# Shaping an antibody against a DUF5679 domain

How do you grip a surface that mixes greasy patches with charged side chains? On this DUF5679 domain-containing protein, valine, methionine and tyrosine lie among lysines, arginines and glutamate, so an antibody Fv must bury the first group while accommodating the second.

Target: MNEPTPSGPAPTQPSPVMGYCVKCREKRTMKDAKEVTMPGKGGERRAMKGVCEKCGTGMYRILGKK

Starting Fv: VH: EVQLQQSGTVLARPGASVKMSCKASGYFFALYEMHWVKQRPGQGLEWIGTIHAFNGYLSYNQKFKGKAKLTAVTSASTAYMEVSSLTNEDSAVYYCTRMLTDEEDDEDYWGQGTSVTVSS VL: DVLMTQTPLSLPVSLGDQASISCRSSQSVLNSQGNTLLEWYLQKPGQSPKLLIYKASNRDSGVPDRFSGSGSGTDFTLKISRVEAEDLGVYYCFQSRRGFTFGGGTKLEIK

A model of the two together, with the target as the first chain:
Amino acid sequence: MNEPTPSGPAPTQPSPVMGYCVKCREKRTMKDAKEVTMPGKGGERRAMKGVCEKCGTGMYRILGKK
Amino acid sequence: EVQLQQSGTVLARPGASVKMSCKASGYFFALYEMHWVKQRPGQGLEWIGTIHAFNGYLSYNQKFKGKAKLTAVTSASTAYMEVSSLTNEDSAVYYCTRMLTDEEDDEDYWGQGTSVTVSS
Amino acid sequence: DVLMTQTPLSLPVSLGDQASISCRSSQSVLNSQGNTLLEWYLQKPGQSPKLLIYKASNRDSGVPDRFSGSGSGTDFTLKISRVEAEDLGVYYCFQSRRGFTFGGGTKLEIK
Repeated sequence: MNEPTPSGPAPTQPSPVMGYCVKCREKRTMKDAKEVTMPGKGGERRAMKGVCEKCGTGMYRILGKK
Repeated sequence: EVQLQQSGTVLARPGASVKMSCKASGYFFALYEMHWVKQRPGQGLEWIGTIHAFNGYLSYNQKFKGKAKLTAVTSASTAYMEVSSLTNEDSAVYYCTRMLTDEEDDEDYWGQGTSVTVSS
Repeated sequence: DVLMTQTPLSLPVSLGDQASISCRSSQSVLNSQGNTLLEWYLQKPGQSPKLLIYKASNRDSGVPDRFSGSGSGTDFTLKISRVEAEDLGVYYCFQSRRGFTFGGGTKLEIK
């Protein structure tokens, strides 16, 4: 009937923000990540904006599940 | 549904320039690169370059630096390519395409092509 | 830049035959994360190209299992186990590890 009781929430170390770097052609950690608002198909969308940790190329990631 | 709609056939004279468009719909235009590909009649595919609208990343095939110029207008979800100093060698079909990346999704998508004919 | 050499240039077949197309790169197309950045495209007559295979061996969505890609390093093969009429057209390999390069194409046609 009942599921096992889950442990309490883990301490909050934020997970690295990952994105695709078009210059490196790989998934990379985003440095200097800041939340921004960007236009989207259904109105404004929240996103993370930052740079590739390795090469400095700008990166964006839409927040929320696709 | 994702669509890439390219501008219509161009008839041009040598020495002129042509600017063609690729209007995207059905996805977040700025998150993806737009690639451009040339195909001369009866010949294979040749990569021209790519542009990423929000971060401004540009990369060109060295052969096309100075010949092709890629731009994008994010508010219009439209990528552009200008081909300058036209010669007969620029007569081709030009495709825009959103190619796969290492992101979690998606098919590739290709425009229908823009035919450019350069003649005196 | 990485050169991509396809053979053969033309491949005449009968329907139902197996077809095999070779692609060789002048340099490795393996990235630092272990992915092989090699794709196969088909351009059917009068149509835009369409992706078939990515990362050397993965079929794109909706691609029949009679298509298979293999290879590593610099040598790659696309096989079609039983050619159907809808498979006719020109096949291109494509690398995206260092710049972007199409192979010269292989035309699959009926004898």

All structures and outcomes here come from computation, not from measured binding. Numbering runs sequentially along each chain. Antibody residues are marked heavy or light, and each variant is built from and compared with the baseline, the best design so far.

## Heavy Glu103→Ala / light Asn31→Lys / light Gln33→Asn

Heavy Glu103 grazes target Gly19 and Tyr20, and light Asn31 grazes target Arg25 and Glu26. Light Gln33 hydrogen-bonds to target Glu26 and the Lys27 backbone. Where does this variant stand against the baseline?

Prediction: Ahead, so all three mutations carry forward.

Heavy Ala103 packs against target Tyr20. Light Lys31 forms a salt bridge with target Glu26 and hydrogen-bonds to the Arg25 backbone, while light Asn33 has no lasting contact. The new contacts may outweigh those lost, but no single mutation can take credit.

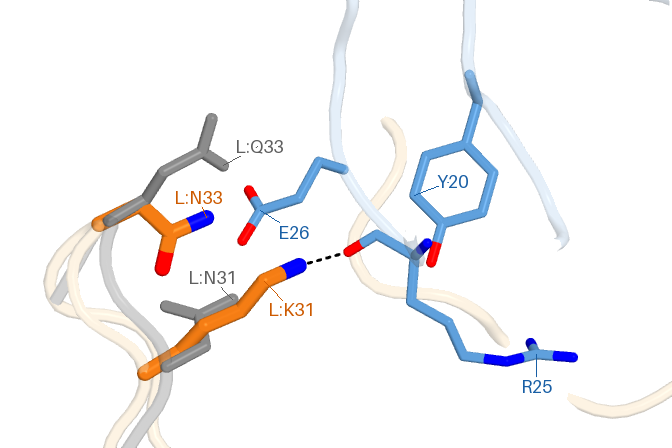
Light Asn31→Lys / Gln33→Asn near target Arg25 and Glu26, with old side chains gray, new ones orange and target residues blue. Throughout, dashed lines are the polar contacts of just the one model drawn; the description keeps to bonds found in a majority of the models.

## Heavy Asp102→Ser

This CDR-H3 aspartate only brushes target Tyr20 and Arg25. What's the binding verdict?

Prediction: Unfavorable, with much weaker binding.

The variant has no reliable docked position. Such faint contacts do not explain the loss; perhaps this baseline depends on the aspartate for loop shape or local negative charge.

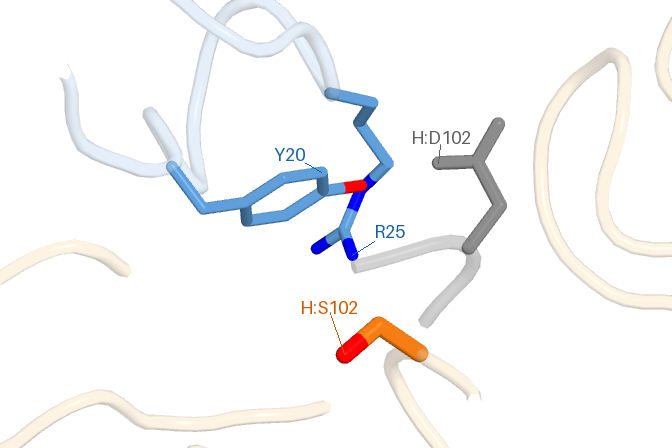
Heavy Asp102→Ser overlaid on the baseline pose, near target Tyr20 and Arg25.

## Heavy Leu31→Arg / His52→Arg / Phe54→Arg / Asp102→Glu

Heavy Leu31 rests on target Met38, Tyr60 and Ile62, heavy His52 on target Val22, and heavy Phe54 on target Lys49 and Tyr60. Heavy Asp102 is peripheral. Does this set raise, lower or preserve binding?

Prediction: It lowers binding sharply.

No convincing complex emerges. Three arginines probably suit this largely nonpolar, lysine-bordered surface poorly.

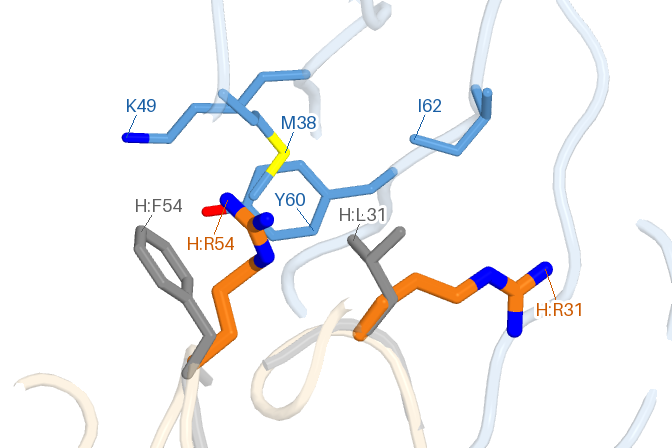
Heavy Leu31→Arg / Phe54→Arg overlaid on the baseline pose, near target Met38, Lys49, Tyr60 and Ile62.

## Heavy Leu31→Phe / Phe54→Met / Ala103→Glu / light Phe100→Leu

Heavy Leu31 and Phe54 both lean on target Tyr60, heavy Ala103 on target Tyr20, and light Phe100 on target Arg25. Is there any binding penalty?

Prediction: Yes, a large one.

The placement becomes uncertain. Three swaps remain hydrophobic, suggesting that shape may matter as well as greasiness, though the culprit is not isolated.

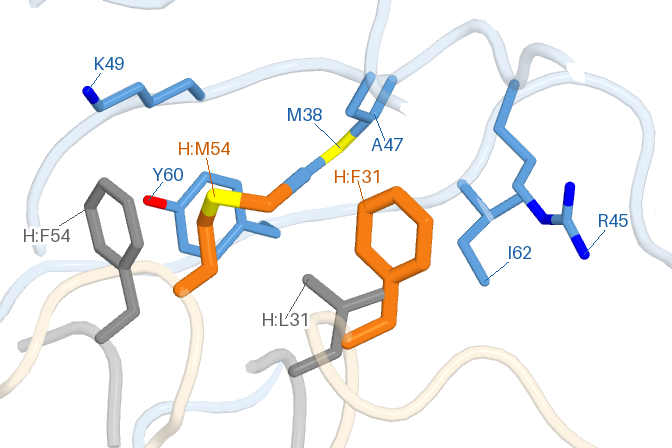
Heavy Leu31→Phe / Phe54→Met near target Met38, Lys49, Tyr60 and Ile62.

## Heavy Phe28→Ile / Phe54→Ile / Tyr57→Phe / Asp102→Tyr

Heavy Phe28 covers target Pro39, Gly40, Arg45 and Ile62, and heavy Tyr57 lies against target Val22 and Lys23. Heavy Phe54 meets target Lys49 and Tyr60, while heavy Asp102 skims target Tyr20 and Arg25. Would this count as affinity maturation?

Prediction: No, affinity erodes severely.

No dependable pose is found. Branched isoleucines may be poor substitutes for flat rings, although the other mutations could also be responsible.

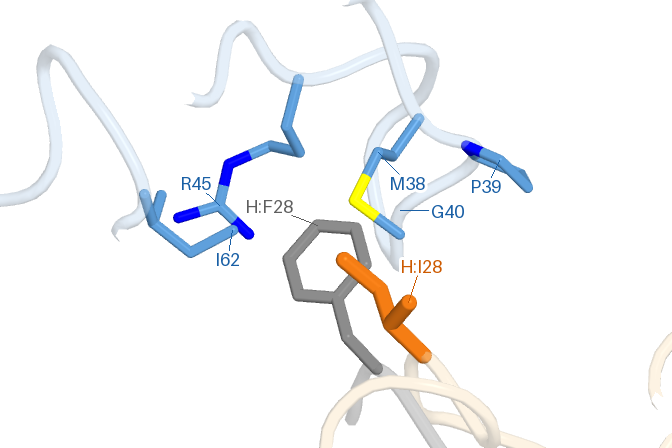
Heavy Phe28→Ile near target Pro39, Gly40, Arg45 and Ile62.

## Heavy Asp102→Ser / light Ser32→Gly / Asp60→Tyr

Heavy Asp102 lightly touches target Tyr20 and Arg25, and neither light residue holds a persistent contact. True or false: this variant boosts affinity.

Prediction: False; affinity goes down.

Docking is again uncertain. Heavy Asp102→Ser already hurts this baseline alone, making it the likeliest cause.

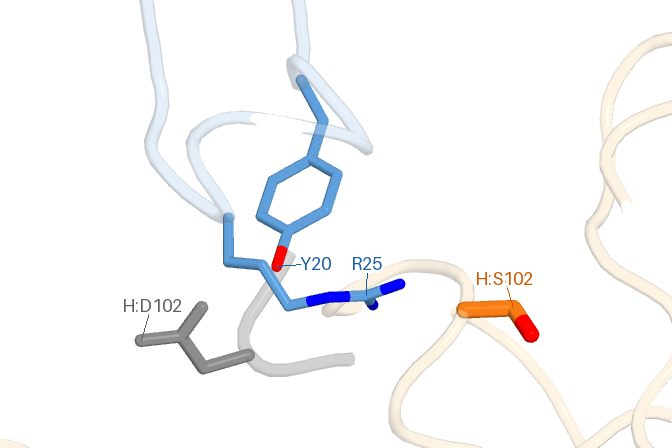
Heavy Asp102→Ser overlaid on the baseline pose, beside target Tyr20 and Arg25.

## Heavy Tyr57→Ser

This CDR-H2 ring packs against target Val22 and Lys23. Does the serine variant land ahead of, behind or level with the baseline?

Prediction: Behind.

It finds no trustworthy binding position. Serine keeps a hydroxyl but is presumably too small to cover the valine and the lysine's hydrocarbon stem.

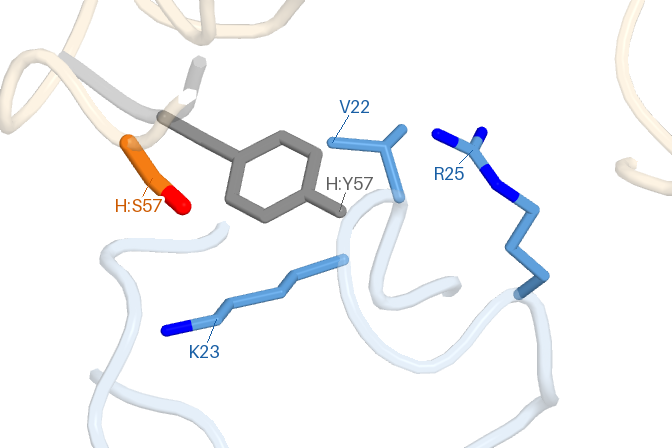
Heavy Tyr57→Ser near target Val22, Lys23 and Arg25.

## Heavy Phe28→Tyr / Thr50→Leu / Tyr57→Asn / Ala103→Leu

Heavy Phe28 sits on the target patch around Pro39, heavy Thr50 grazes target Arg25, heavy Tyr57 covers target Val22 and Lys23, and heavy Ala103 meets target Tyr20. What's the verdict here?

Prediction: Unfavorable, with far weaker binding.

The complex is poorly defined. Losing the heavy Tyr57 ring probably contributes, and the larger residues elsewhere may add crowding.

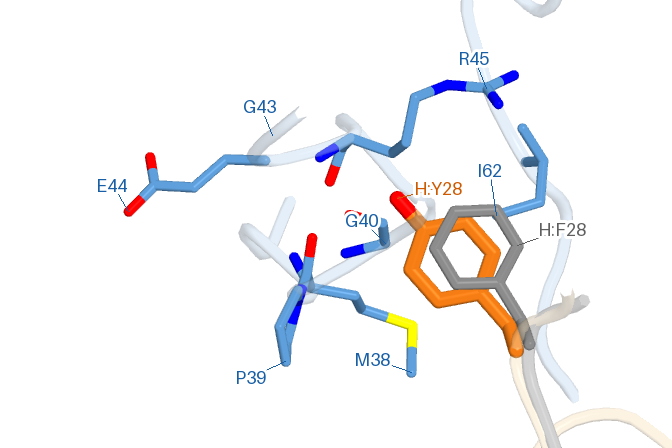
Heavy Phe28→Tyr overlaid on the baseline pose, near target Pro39, Gly40, Arg45 and Ile62.

## Light Ser32→Gly

This CDR-L1 serine has no stable contact in the baseline. Does removing its side chain raise, lower or preserve binding?

Prediction: It roughly preserves binding, and the baseline keeps serine.

Glycine makes no lasting contact either, so the side chain seems dispensable here.

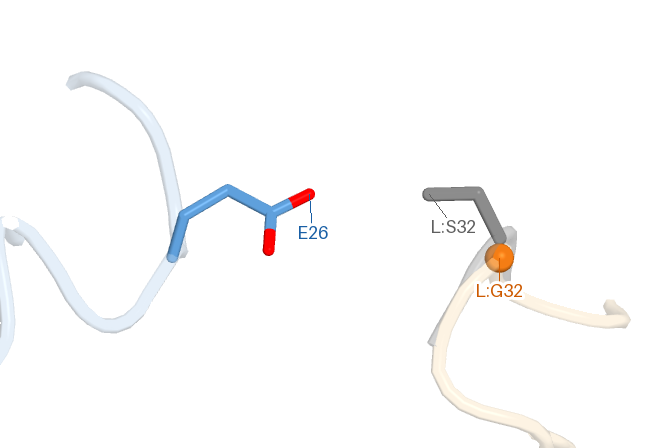
Light Ser32→Gly near target Glu26.

## Heavy His52→Met

Heavy His52, in CDR-H2, packs against target Val22. Is there any binding penalty?

Prediction: None; it's a large bonus, and this becomes the baseline.

Heavy Met52 reaches both target Val22 and Tyr60. The heavy Leu31 backbone gains a hydrogen bond to target Tyr60, and heavy Phe54 gains target Met59, although heavy Phe28 loses target Ile62. Flexible, nonpolar methionine probably fits this hydrophobic spot better than a polar ring, letting its neighbors settle.

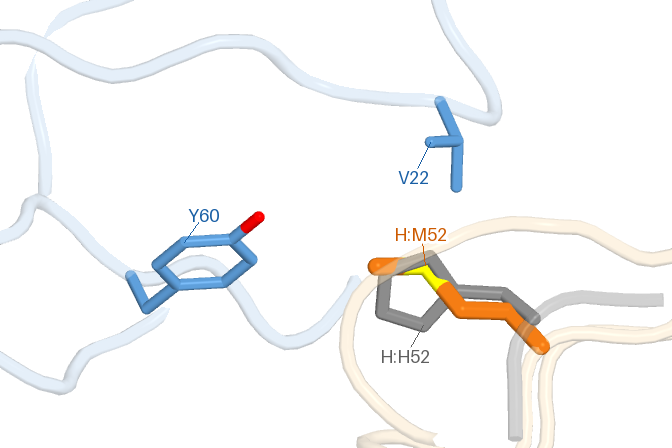
Heavy His52→Met near target Val22 and Tyr60.

## Heavy Asp102→Ser / Ala103→Glu / light Lys31→Asn / Ser32→Gly

Heavy Asp102 skims target Tyr20 and Arg25, and heavy Ala103 packs on target Tyr20. Light Lys31 bonds to target Glu26 and the Arg25 backbone, while light Ser32 has no regular partner. Is this an affinity-maturing change?

Prediction: Yes, affinity improves, and all four mutations carry forward.

Heavy Glu103 forms a salt bridge with target Lys27, while heavy Ser102 makes no lasting contact. Light Asn31 gives up the salt bridge but keeps the backbone bond, the light Gly32 backbone bonds to target Glu26, and light Asn33 now engages target Glu26 and Lys27. Heavy Met52 loses target Tyr60, and heavy Thr101 stops packing on target Tyr20.

Heavy Ser102, harmful earlier, may be tolerated because heavy Glu103 supplies a nearby charge or heavy Met52 steadies the interface. These explanations cannot be separated.

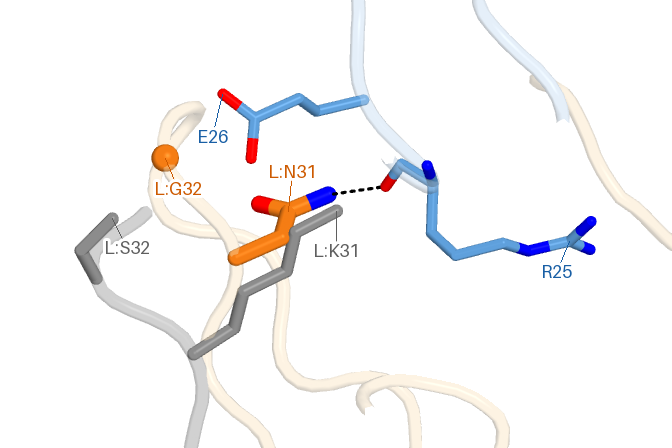
Light Lys31→Asn / Ser32→Gly near target Arg25 and Glu26.

## Heavy Ser102→Thr / light Gly32→Arg / Phe100→His

Heavy Ser102 has no steady partner, light Gly32 bonds to target Glu26 through its backbone, and light Phe100 rests on target Arg25. True or false: this variant boosts affinity.

Prediction: False; affinity stays about level, and the baseline stands.

Light Arg32 keeps the backbone bond and packs on target Glu26 and Arg28, but brings positive charge close to the latter. Light His100 only grazes target Arg25, to which the light Ser96 backbone now bonds, and heavy Thr102 brushes target Tyr20. Gains and losses plausibly cancel.

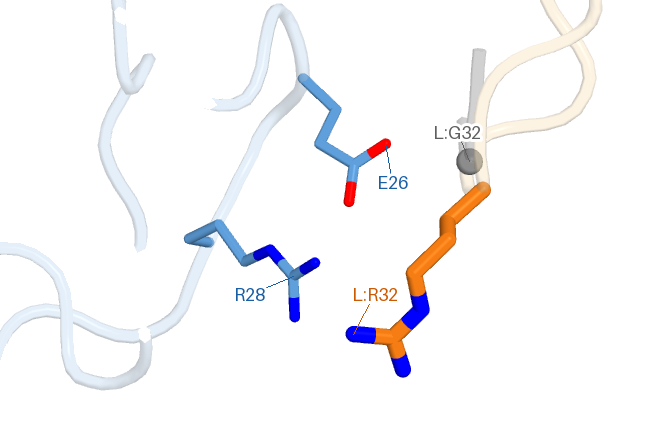
Light Gly32→Arg near target Glu26 and Arg28.

## Heavy Leu31→Phe / Tyr57→Ala / light Ser96→Asn

Heavy Leu31 packs on target Tyr60 and bonds to it through its backbone. Heavy Tyr57 covers target Val22 and Lys23, and light Ser96 grazes target Arg25. How does this variant compare with the baseline?

Prediction: Far behind.

No credible pose remains. Stripping the heavy Tyr57 ring is again a suspect, and heavy Phe31 may crowd target Tyr60.

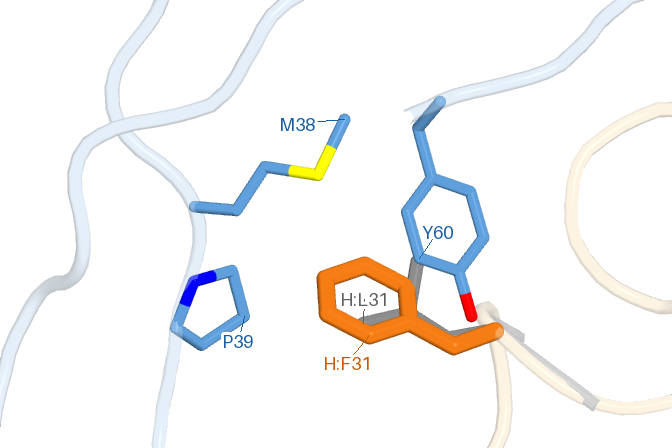
Heavy Leu31→Phe overlaid on the baseline pose, near target Met38, Pro39 and Tyr60.

## Heavy Asn55→Asp / Ser102→Arg / light Phe100→Asn

Heavy Asn55 hydrogen-bonds to the target Gly58 backbone, heavy Ser102 has no lasting contact, and light Phe100 packs on target Arg25. What's the binding verdict?

Prediction: Unfavorable, by a wide margin.

The antibody shifts. Heavy Asp55 bonds to target Thr57, heavy Arg102 packs on target Tyr60, and light Asn100 bonds to target Arg25. However, the salt bridge from heavy Glu33 to target Arg25 disappears, as does heavy Leu31's backbone bond. Aspartate lacks asparagine's hydrogen-bond donor, which may help explain the slip.

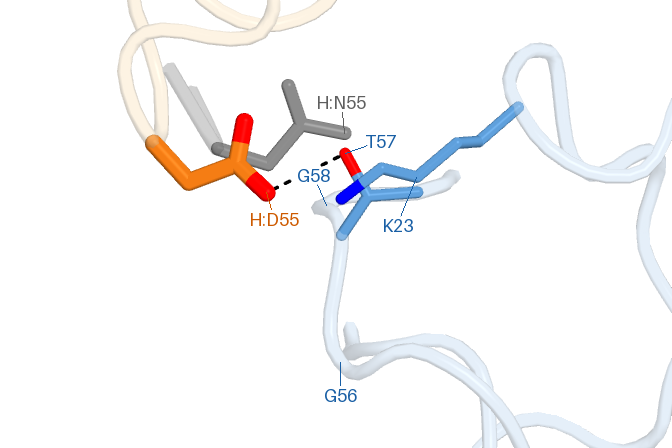
Heavy Asn55→Asp near target Thr57 and Gly58, with the old binder overlaid on the new pose.

## Heavy Thr101→Trp / Glu104→Trp / light Gly32→Lys

The heavy Thr101 backbone bonds to target Tyr20, heavy Glu104 brushes target Lys65, and the light Gly32 backbone bonds to target Glu26. Does this set raise, lower or preserve binding?

Prediction: It lowers binding greatly.

Heavy Trp101 keeps its backbone bond and packs on target Tyr20 and Val22, while heavy Trp104 covers target Gly19, Tyr20 and Lys27. Light Lys32 loses its backbone bond and sits near target Arg28, and light Asn33 no longer packs on target Glu26. Repulsion is a doubtful sole cause, since arginine was tolerated at light 32; the bulky rings or lost acid may matter more.

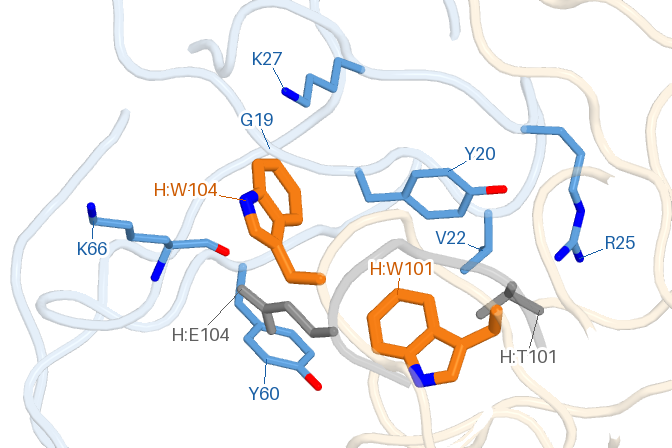
Heavy Thr101→Trp / Glu104→Trp near target Gly19, Tyr20, Val22 and Lys27.

## What this target wants

The best design carries heavy His52→Met / Asp102→Ser and light Ser32→Gly / Gln33→Asn. It has a confidently modelled interface and is predicted to bind far better than the starting Fv.

Final Fv: VH: EVQLQQSGTVLARPGASVKMSCKASGYFFALYEMHWVKQRPGQGLEWIGTIMAFNGYLSYNQKFKGKAKLTAVTSASTAYMEVSSLTNEDSAVYYCTRMLTSEEDDEDYWGQGTSVTVSS VL: DVLMTQTPLSLPVSLGDQASISCRSSQSVLNGNGNTLLEWYLQKPGQSPKLLIYKASNRDSGVPDRFSGSGSGTDFTLKISRVEAEDLGVYYCFQSRRGFTFGGGTKLEIK

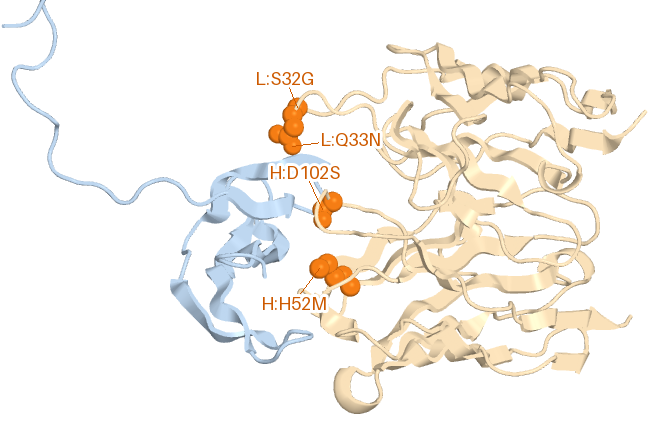
The final complex, with the target pale blue, the binder pale orange and side chains that differ from the start as orange spheres.

The predictions favor fitted hydrophobic packing from the heavy chain. The clearest evidence supports methionine at heavy 52, against target Val22, and tyrosine at heavy 57, over target Val22 and Lys23. Heavy Phe28, Leu31 and Phe54 cover the target surface around Pro39, Met38 and Tyr60, though they are only tested in combination.

Around that core, the favored design places acids at heavy 33 and 103, opposite target Arg25 and Lys27, and an amide at heavy 55 against the target Gly58 backbone. Compact light Asn31, Gly32 and Asn33 follow target residues 25 to 27, light Arg97 pairs with target Glu26, and light Phe100 packs on target Arg25.

The predictions argue against shrinking heavy Tyr57, crowding arginines onto the hydrophobic patch, or adding bulk to CDR-H3 merely for more contact. They also favor judging heavy 102 in context, since serine there is costly in one baseline and tolerated in another.